The binder covered a mostly helical surface of a bacterial PIN family toxin, where a patch of leucines lay among polar and acidic residues, bordered by a short loop and a strand.

Target sequence: MIALDTNILVRYLIKDDPDQAVLATNFLANNRCFLHKSVLLELVWVLASPAGYKLSRETVHERLLHVLGLSCIESEDPTIVSQALTWYAEGMDFGDALHLASSSELAGLATFDKKFASTAEKLDAKPPITLIS

The starting design, a 76-residue minibinder, met this surface mainly with its first two helices: MTEEQREKILAWLRKHKEEFADAVEYYKANGEPTENSVKFIANAIKAFKFGLDDVPDEEIEEVIEEWIEEVLKEEQ

Structure prediction before any mutation:
């Protein structure tokens, strides 16, 4: 099993470099691949960012469902990743969603971020947010 | 699983048919899906708030496989 870096997934999903897109697609077709949470976080940033590909939340969510549903891909902490994807689709920032989902066995998550806290409350997300103010 | 819960699962799967096409093609070629794909899809369904808290994972996975077979029938 071989870990993927972010750029392999970008070439596979975006296909803006045709030669590398073919190489990435063939690599995925011929290998068992592992997706780290840190790579997933970077991937979402690259796809969604104004400095990157500026994809909508809906499009990014669809691309993540596709990638994680590939038969060749196993993710780190797959239950945590699935929860993060759903909160992202529902409006939570992906970094916030991943951190909160990773905190499921903890009493809470502390933050200064009012938007994170209000979004988590709206979605009835667990564990509870401790907003430091 | 209630019929309402089952219909919500099927509606979500049909909406995301293109995103999950690899799982369908793998099933077509091998006669079964990978455990990874079915578990990921089931986890995504459970995380999406369909009121599935009391539904065993096995029942959700069965609906996923039934949906894959539905897609394959449509391609014939």
């Amino acid at each position: 099993m071989i870990a993927l870096d972010t750029n392999i997934l970008v070439r596979y999903l975006i296909k803006d470099d045709p030669d590398q897109a073919v190489l990435a697609t063939n690599f995925l077709a011929n290998n068992r691949c592992f997706l780290h949470k840190s790579v997933l976080l970077e991937l979402v940033w690259v796809l969604a960012s104004p400095a990157g590909y500026k994809l909508s939340r809906e499009t990014v969510h669809e691309r993540l469902l596709h990638v994680l549903g590939l038969s060749c891909i196993e993710s780190e902490d797959p239950t945590i990743v699935s929860q993060a994807l759903t909160w992202y689709a529902e409006g939570m920032d992906f970094g916030d969603a991943l951190h909160l989902a990773s905190s499921s066995e903890l009493a809470g998550l502390a933050t200064f971020d009012k938007k994170f806290a209000s979004t988590a409350e709206k979605l009835d997300a667990k564990p509870p947010i401790t907003l430091i103010s | 699983m209630t019929e309402e819960q089952r219909e919500k699962i099927l509606a979500w799967l049909r909406k995301h048919k293109e995103e999950f096409a690899d799982a369908v093609e793998y099933y077509k070629a091998n006669g079964e899906p990978t455990e990874n794909s079915v578990k990921f899809i089931a986890n995504a369904i459970k995380a999406f708030k369909f009121g599935l808290d009391d539904v065993p994972d096995e029942e959700i996975e069965e609906v996923i496989e039934e949906w894959i077979e539905e897609v394959l029938k449509e391609e014939q």

All structures and binding effects here were computed, and would need experiments to confirm them.

## Round 1: Phe40

The first swap was phenylalanine 40 to tyrosine, in the binder's second helix, where the ring rested against the target's Leu65, Leu68, Gly69 and Leu85. Predicted affinity fell far below that of the starting design, which remained the running best. The variant could not be placed reliably on the target. Tyrosine adds only a hydroxyl, so this greasy site probably lacked either room or a hydrogen-bond partner for it.

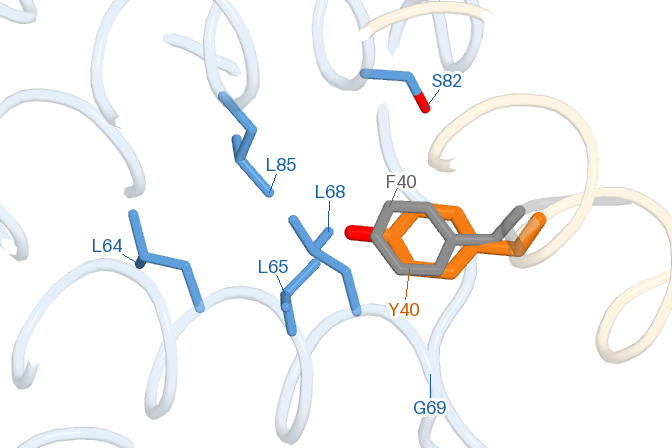
Phenylalanine 40 (gray) to tyrosine (orange), laid onto the earlier pose, with target residues including Leu65, Leu68 and Leu85 in blue. Here and below, any dashes link polar atoms that lie close in one sampled model; some don't hold up in repeat predictions, and the text doesn't count them.

## Round 2: Glu19

Swapping glutamate 19 to alanine changed a first-helix residue that lay against the target's Leu65, His66 and similarly charged Glu62. The target was predicted to be held more tightly, and the swap was kept. Ala19 retained the Leu65 and His66 contacts, including a backbone hydrogen bond to His66, while binder His16 gained a hydrogen bond to Glu62. Relief of the repulsion between neighboring carboxylates likely helped.

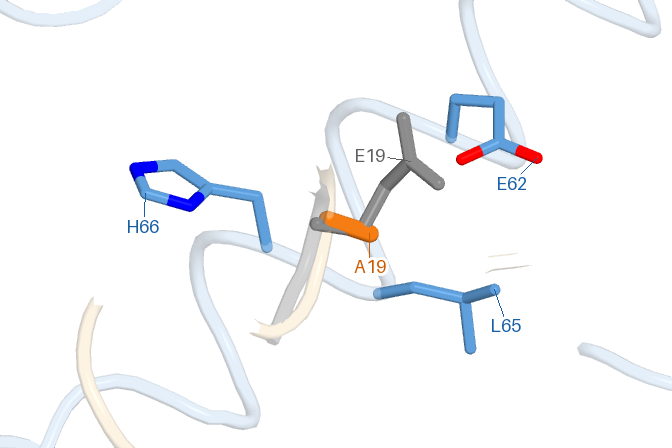
Glutamate 19 to alanine, beside target Glu62, Leu65 and His66.

## Round 3: Ala47

Next came alanine 47 to arginine, where the second helix touched the target's Gln83 and Thr86. The modelled grip was far looser than that of the running best, and the swap was dropped. No dependable bound structure emerged; a long, charged side chain may have been hard to accommodate against the target's helix.

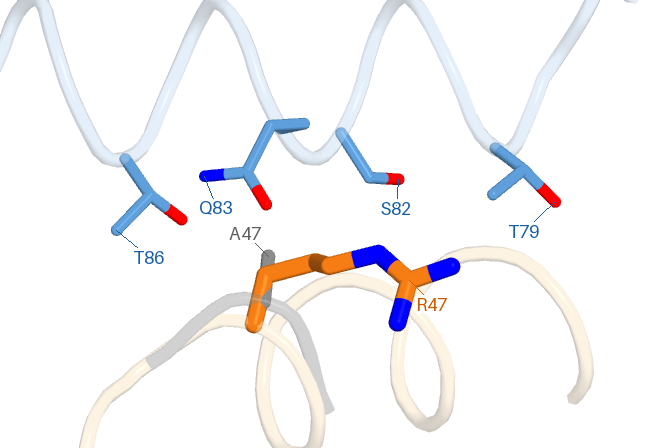
Alanine 47 to arginine, near target Thr79, Ser82, Gln83 and Thr86.

## Round 4: Ala44

The swap of alanine 44 to methionine lengthened a second-helix side chain that only grazed the target's Leu65, Ser82 and Thr86. Computed affinity increased, making this the running best. Met44 settled against Leu65, Ser82 and Leu85 of the target, suggesting that its flexible, nonpolar chain filled space alanine had left empty.

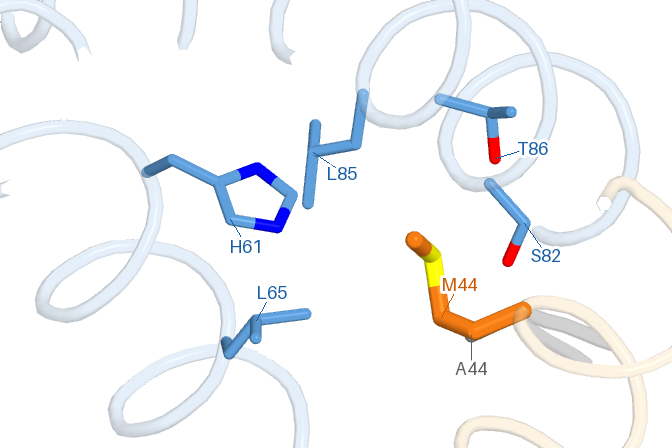
Alanine 44 to methionine, with target Leu65, Ser82 and Leu85.

## Round 5: Asn36

This round changed asparagine 36 to serine in the second helix, where the amide brushed the target's Ser71, Ile73 and Glu74. The target was expected to be held about equally tightly, so Asn36 stayed. Serine rested against Glu74, apparently an even trade between small polar residues.

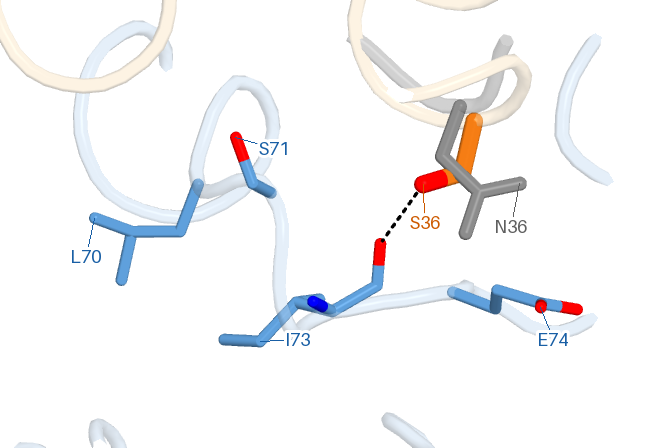
Asparagine 36 to serine, near target Ser71, Ile73 and Glu74.

## Round 6: Ala19

Swapping alanine 19 to asparagine altered the residue that touched target Leu65 and His66 and shared a backbone hydrogen bond with the latter. The binder was predicted to grip far more loosely than the running best, and alanine was retained. Asn19 touched only Leu65, and binder His16 lost its bond to target Glu62. A new hydrogen bond from binder Ser37 to target Ser71 evidently did not compensate. The larger, polar amide may have shifted the first helix.

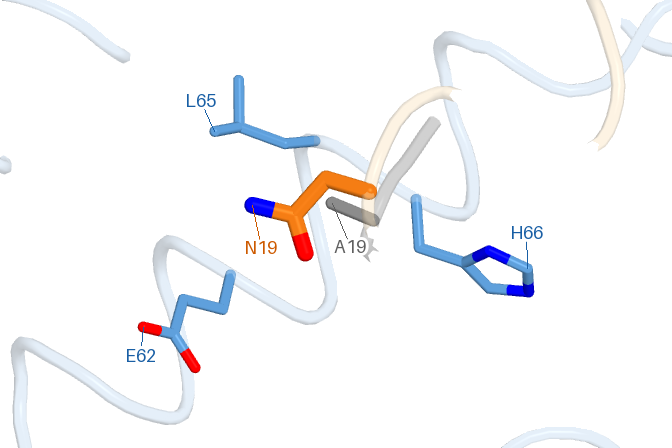
Alanine 19 to asparagine, beside target Glu62, Leu65 and His66.

## Round 7: Asn36 and Ser37

Two second-helix swaps came together, asparagine 36 to leucine and serine 37 to leucine. Asn36 had skimmed the target's Ser71, Ile73 and Glu74, while Ser37 hydrogen-bonded to its backbone at Gly69 and Ser71. Predicted affinity dropped steeply against the running best, and neither was kept. The model found no trustworthy binding arrangement. Leucine side chains cannot form hydrogen bonds and may have crowded the target's loop, though the two effects could not be separated.

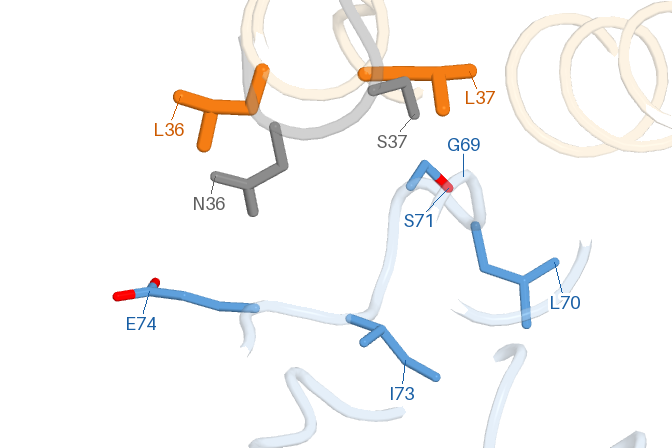
Asparagine 36 and serine 37 to leucines, laid onto the earlier pose near target Gly69, Ser71 and Glu74.

## Round 8: Ala19

The swap of alanine 19 to serine added a hydroxyl where the binder met target Leu65 and His66. The computed hold was weaker than that of the running best, so alanine stayed. Like asparagine, serine kept Leu65 but lost both the packing and the backbone bond with His66. A small nonpolar group seemed to suit this spot better than a polar one.

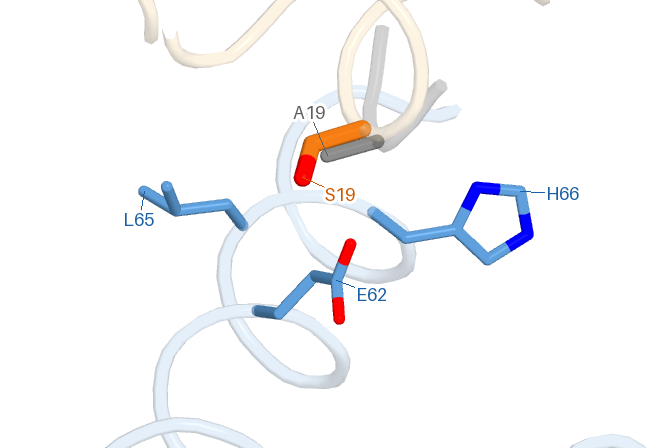
Alanine 19 to serine, with target Glu62, Leu65 and His66.

## Round 9: Phe40

Changing phenylalanine 40 to isoleucine replaced the ring lying among target Leu65, Leu68, Gly69 and Leu85. The modelled grip became far looser, and the running best stood. Ile40 reached only target Leu68 and Pro78. The binder's Ser37 also lost its bond to Gly69, and its Met44 lost contact with Leu85. Hydrophobicity alone appeared insufficient without the ring's reach and flat shape.

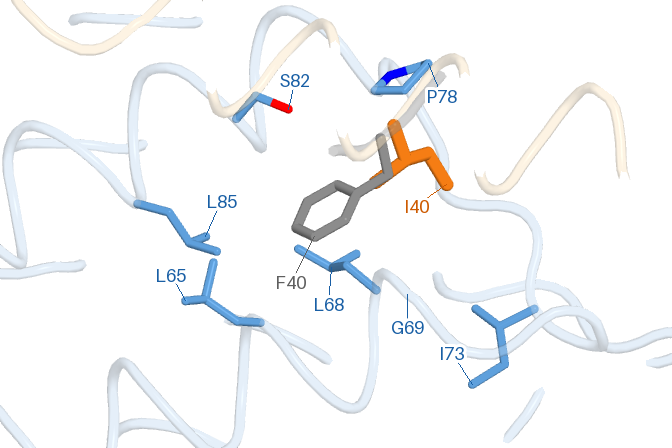
Phenylalanine 40 to isoleucine, among target Leu65, Leu68, Pro78 and Leu85.

## Round 10: Glu18

Swapping glutamate 18 to aspartate shortened a first-helix residue that scarcely reached target His66. Predicted affinity roughly matched the running best, which was left unchanged. Aspartate kept the charge and the same glancing contact, consistent with a peripheral position.

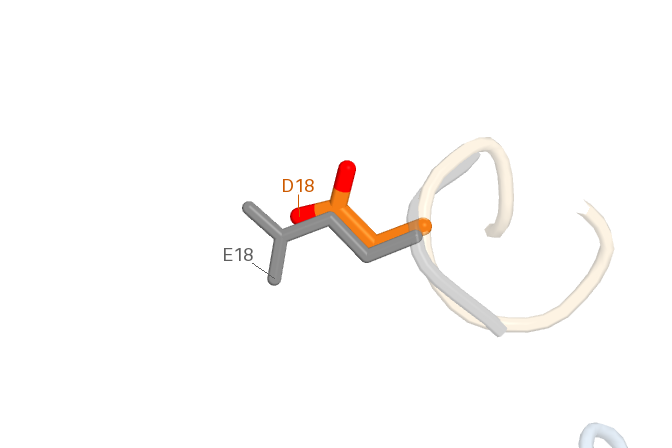
Glutamate 18 to aspartate, with no target residue near enough to draw.

## Round 11: Thr34 and Ser37

This round paired threonine 34 to serine, in a binder loop, with serine 37 to threonine. Thr34 had leaned on target Ser71, and Ser37 had bonded to the backbone of Gly69 and Ser71. The target was predicted to be held more tightly, and both swaps were carried forward.

Ser34 still touched Ser71. Thr37 no longer bonded to Ser71, but kept the Gly69 bond and also packed against that glycine. Elsewhere, binder Asn36 gained a hydrogen bond to the Ser71 backbone, and binder Ala19 lost contact with target Leu65. Threonine's extra methyl may have improved the fit, but neither swap was tested alone.

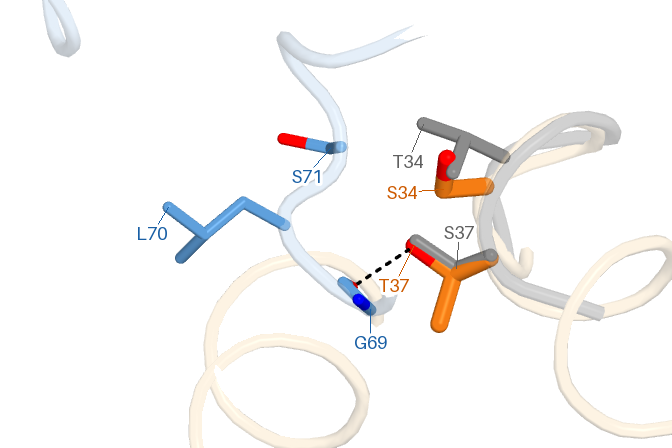
Threonine 34 to serine and serine 37 to threonine, beside target Gly69, Leu70 and Ser71.

## Round 12: Ala47

The swap of alanine 47 to leucine enlarged the side chain touching target Gln83 and Thr86. The binder was expected to grip more tightly, and it became the running best. Leu47 kept those neighbors and added target Ser82. Polar residues also offer carbon surfaces, which leucine probably covered without arginine's length or charge.

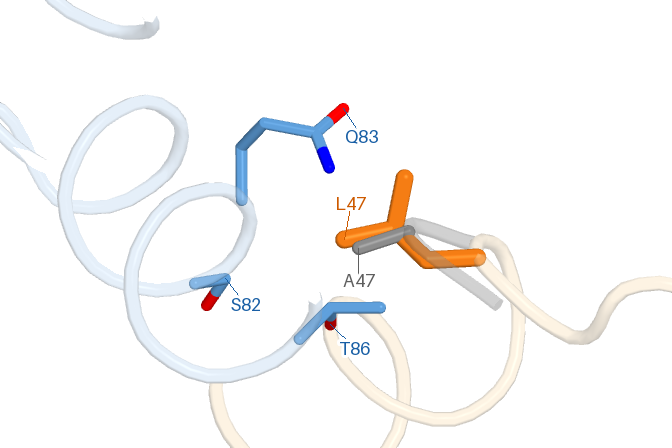
Alanine 47 to leucine, with target Ser82, Gln83 and Thr86.

## Round 13: Lys49

Swapping lysine 49 to asparagine changed a binder loop residue in faint contact with target Glu90. Computed affinity decreased relative to the running best, so lysine remained. Asn49 had no lasting target contact, although binder Asn43 gained a hydrogen bond to target Ser82 and binder Phe48 met target Thr86. Losing the attraction between opposite charges, which needs no close packing, may have outweighed these gains.

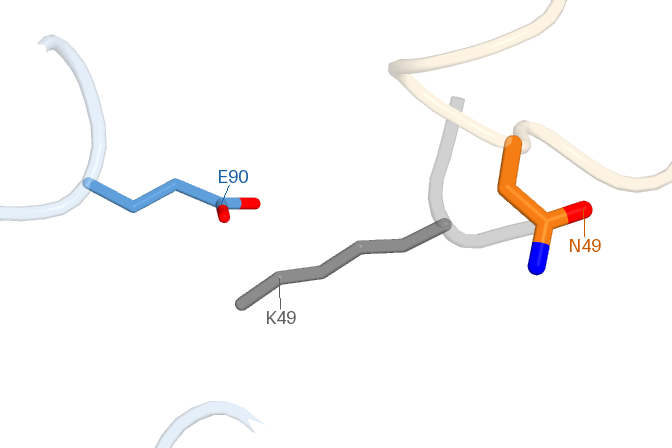
Lysine 49 to asparagine, near target Glu90.

## Round 14: Tyr26

The swap of tyrosine 26 to leucine replaced a first-helix ring resting on target Ser71. The predicted hold was far weaker than that of the running best, and tyrosine stayed. Leucine still touched Ser71, so the contacts did not explain the loss.

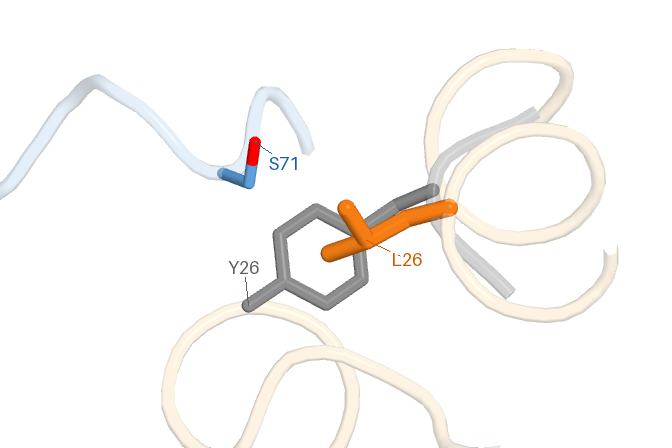
Tyrosine 26 to leucine, beside target Ser71.

## Round 15: Asn36 and Phe40

Asparagine 36 to histidine was combined with phenylalanine 40 to isoleucine. Asn36 had bonded to the target's Ser71 backbone, and Phe40 had covered its leucine patch and Gly69. The modelled grip was far looser than that of the running best, and both swaps were discarded.

His36 bonded to the backbone of target Ile73 and touched Glu74, while Ile40 retained only Leu68. Binder Met44 traded target Ser82 and Leu85 for Leu68, and binder Ser34 lost Ser71. Ile40 had been very damaging alone and could plausibly account for the result, leaving histidine's effect uncertain.

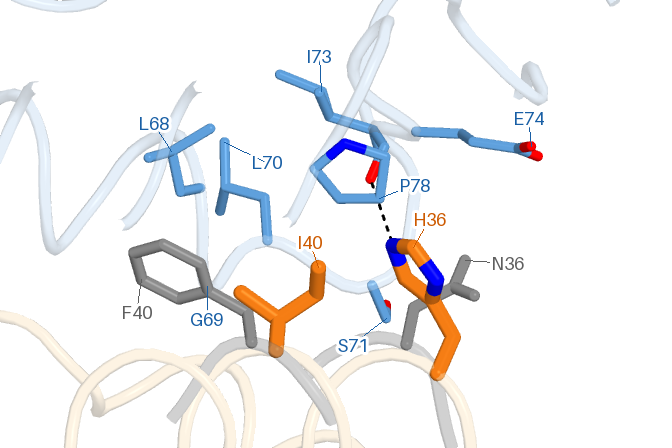
Asparagine 36 to histidine and phenylalanine 40 to isoleucine, near target Leu68, Ser71, Ile73 and Glu74.

## Round 16: Asn36 and Thr37

Asparagine 36 to phenylalanine accompanied threonine 37 to isoleucine. The old residues had hydrogen-bonded to the target backbone at Ser71 and Gly69, respectively, with Thr37 also nestled against Gly69. Predicted affinity fell far below the running best, and the pair was dropped. No reliable complex was obtained. As with the paired leucines, replacing polar groups with nonpolar bulk probably left target backbone groups without partners, though neither swap could be blamed individually.

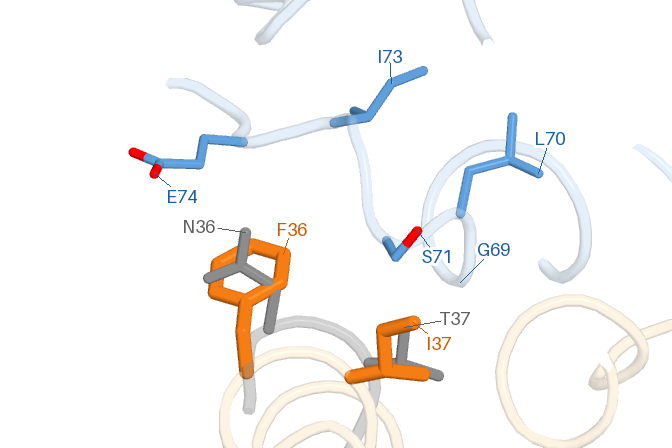
Asparagine 36 to phenylalanine and threonine 37 to isoleucine, laid onto the earlier pose near target Gly69, Ser71 and Ile73.

## The design and its target

The overall best carried glutamate 19 to alanine, threonine 34 to serine, serine 37 to threonine, alanine 44 to methionine and alanine 47 to leucine. It was predicted to bind far better than the start, with a confidently modelled interface.

Final sequence: MTEEQREKILAWLRKHKEAFADAVEYYKANGEPSENTVKFIANMIKLFKFGLDDVPDEEIEEVIEEWIEEVLKEEQ

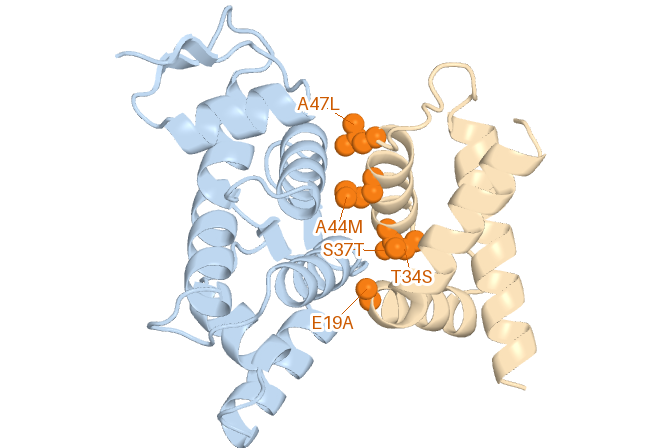
The final complex, with the target pale blue, the binder pale orange and side chains differing from the start as orange spheres.

The predictions favored a nonpolar center on the binder's second helix: Phe40 and Met44 over the target's leucine patch, with Leu47 against its Ser82, Gln83 and Thr86. Beside the target's loop, they favored compact polar residues, with Ser34 packing and Asn36 and Thr37 bonding to the target backbone. On the first helix, they preferred small, nonpolar Ala19 and aromatic Tyr26. Binder Trp12, His16 and Phe20 also covered target Leu65, and binder Asp22 bonded to target Ser71, though these were never varied.

The modelled results argued against tyrosine or isoleucine at binder position 40, acidic or polar residues at 19, arginine at 47, leucine at 26, and bulky nonpolar pairs at 36 and 37. At the edge of the interface, they favored keeping the binder's positively charged Lys49 near the target's Glu90.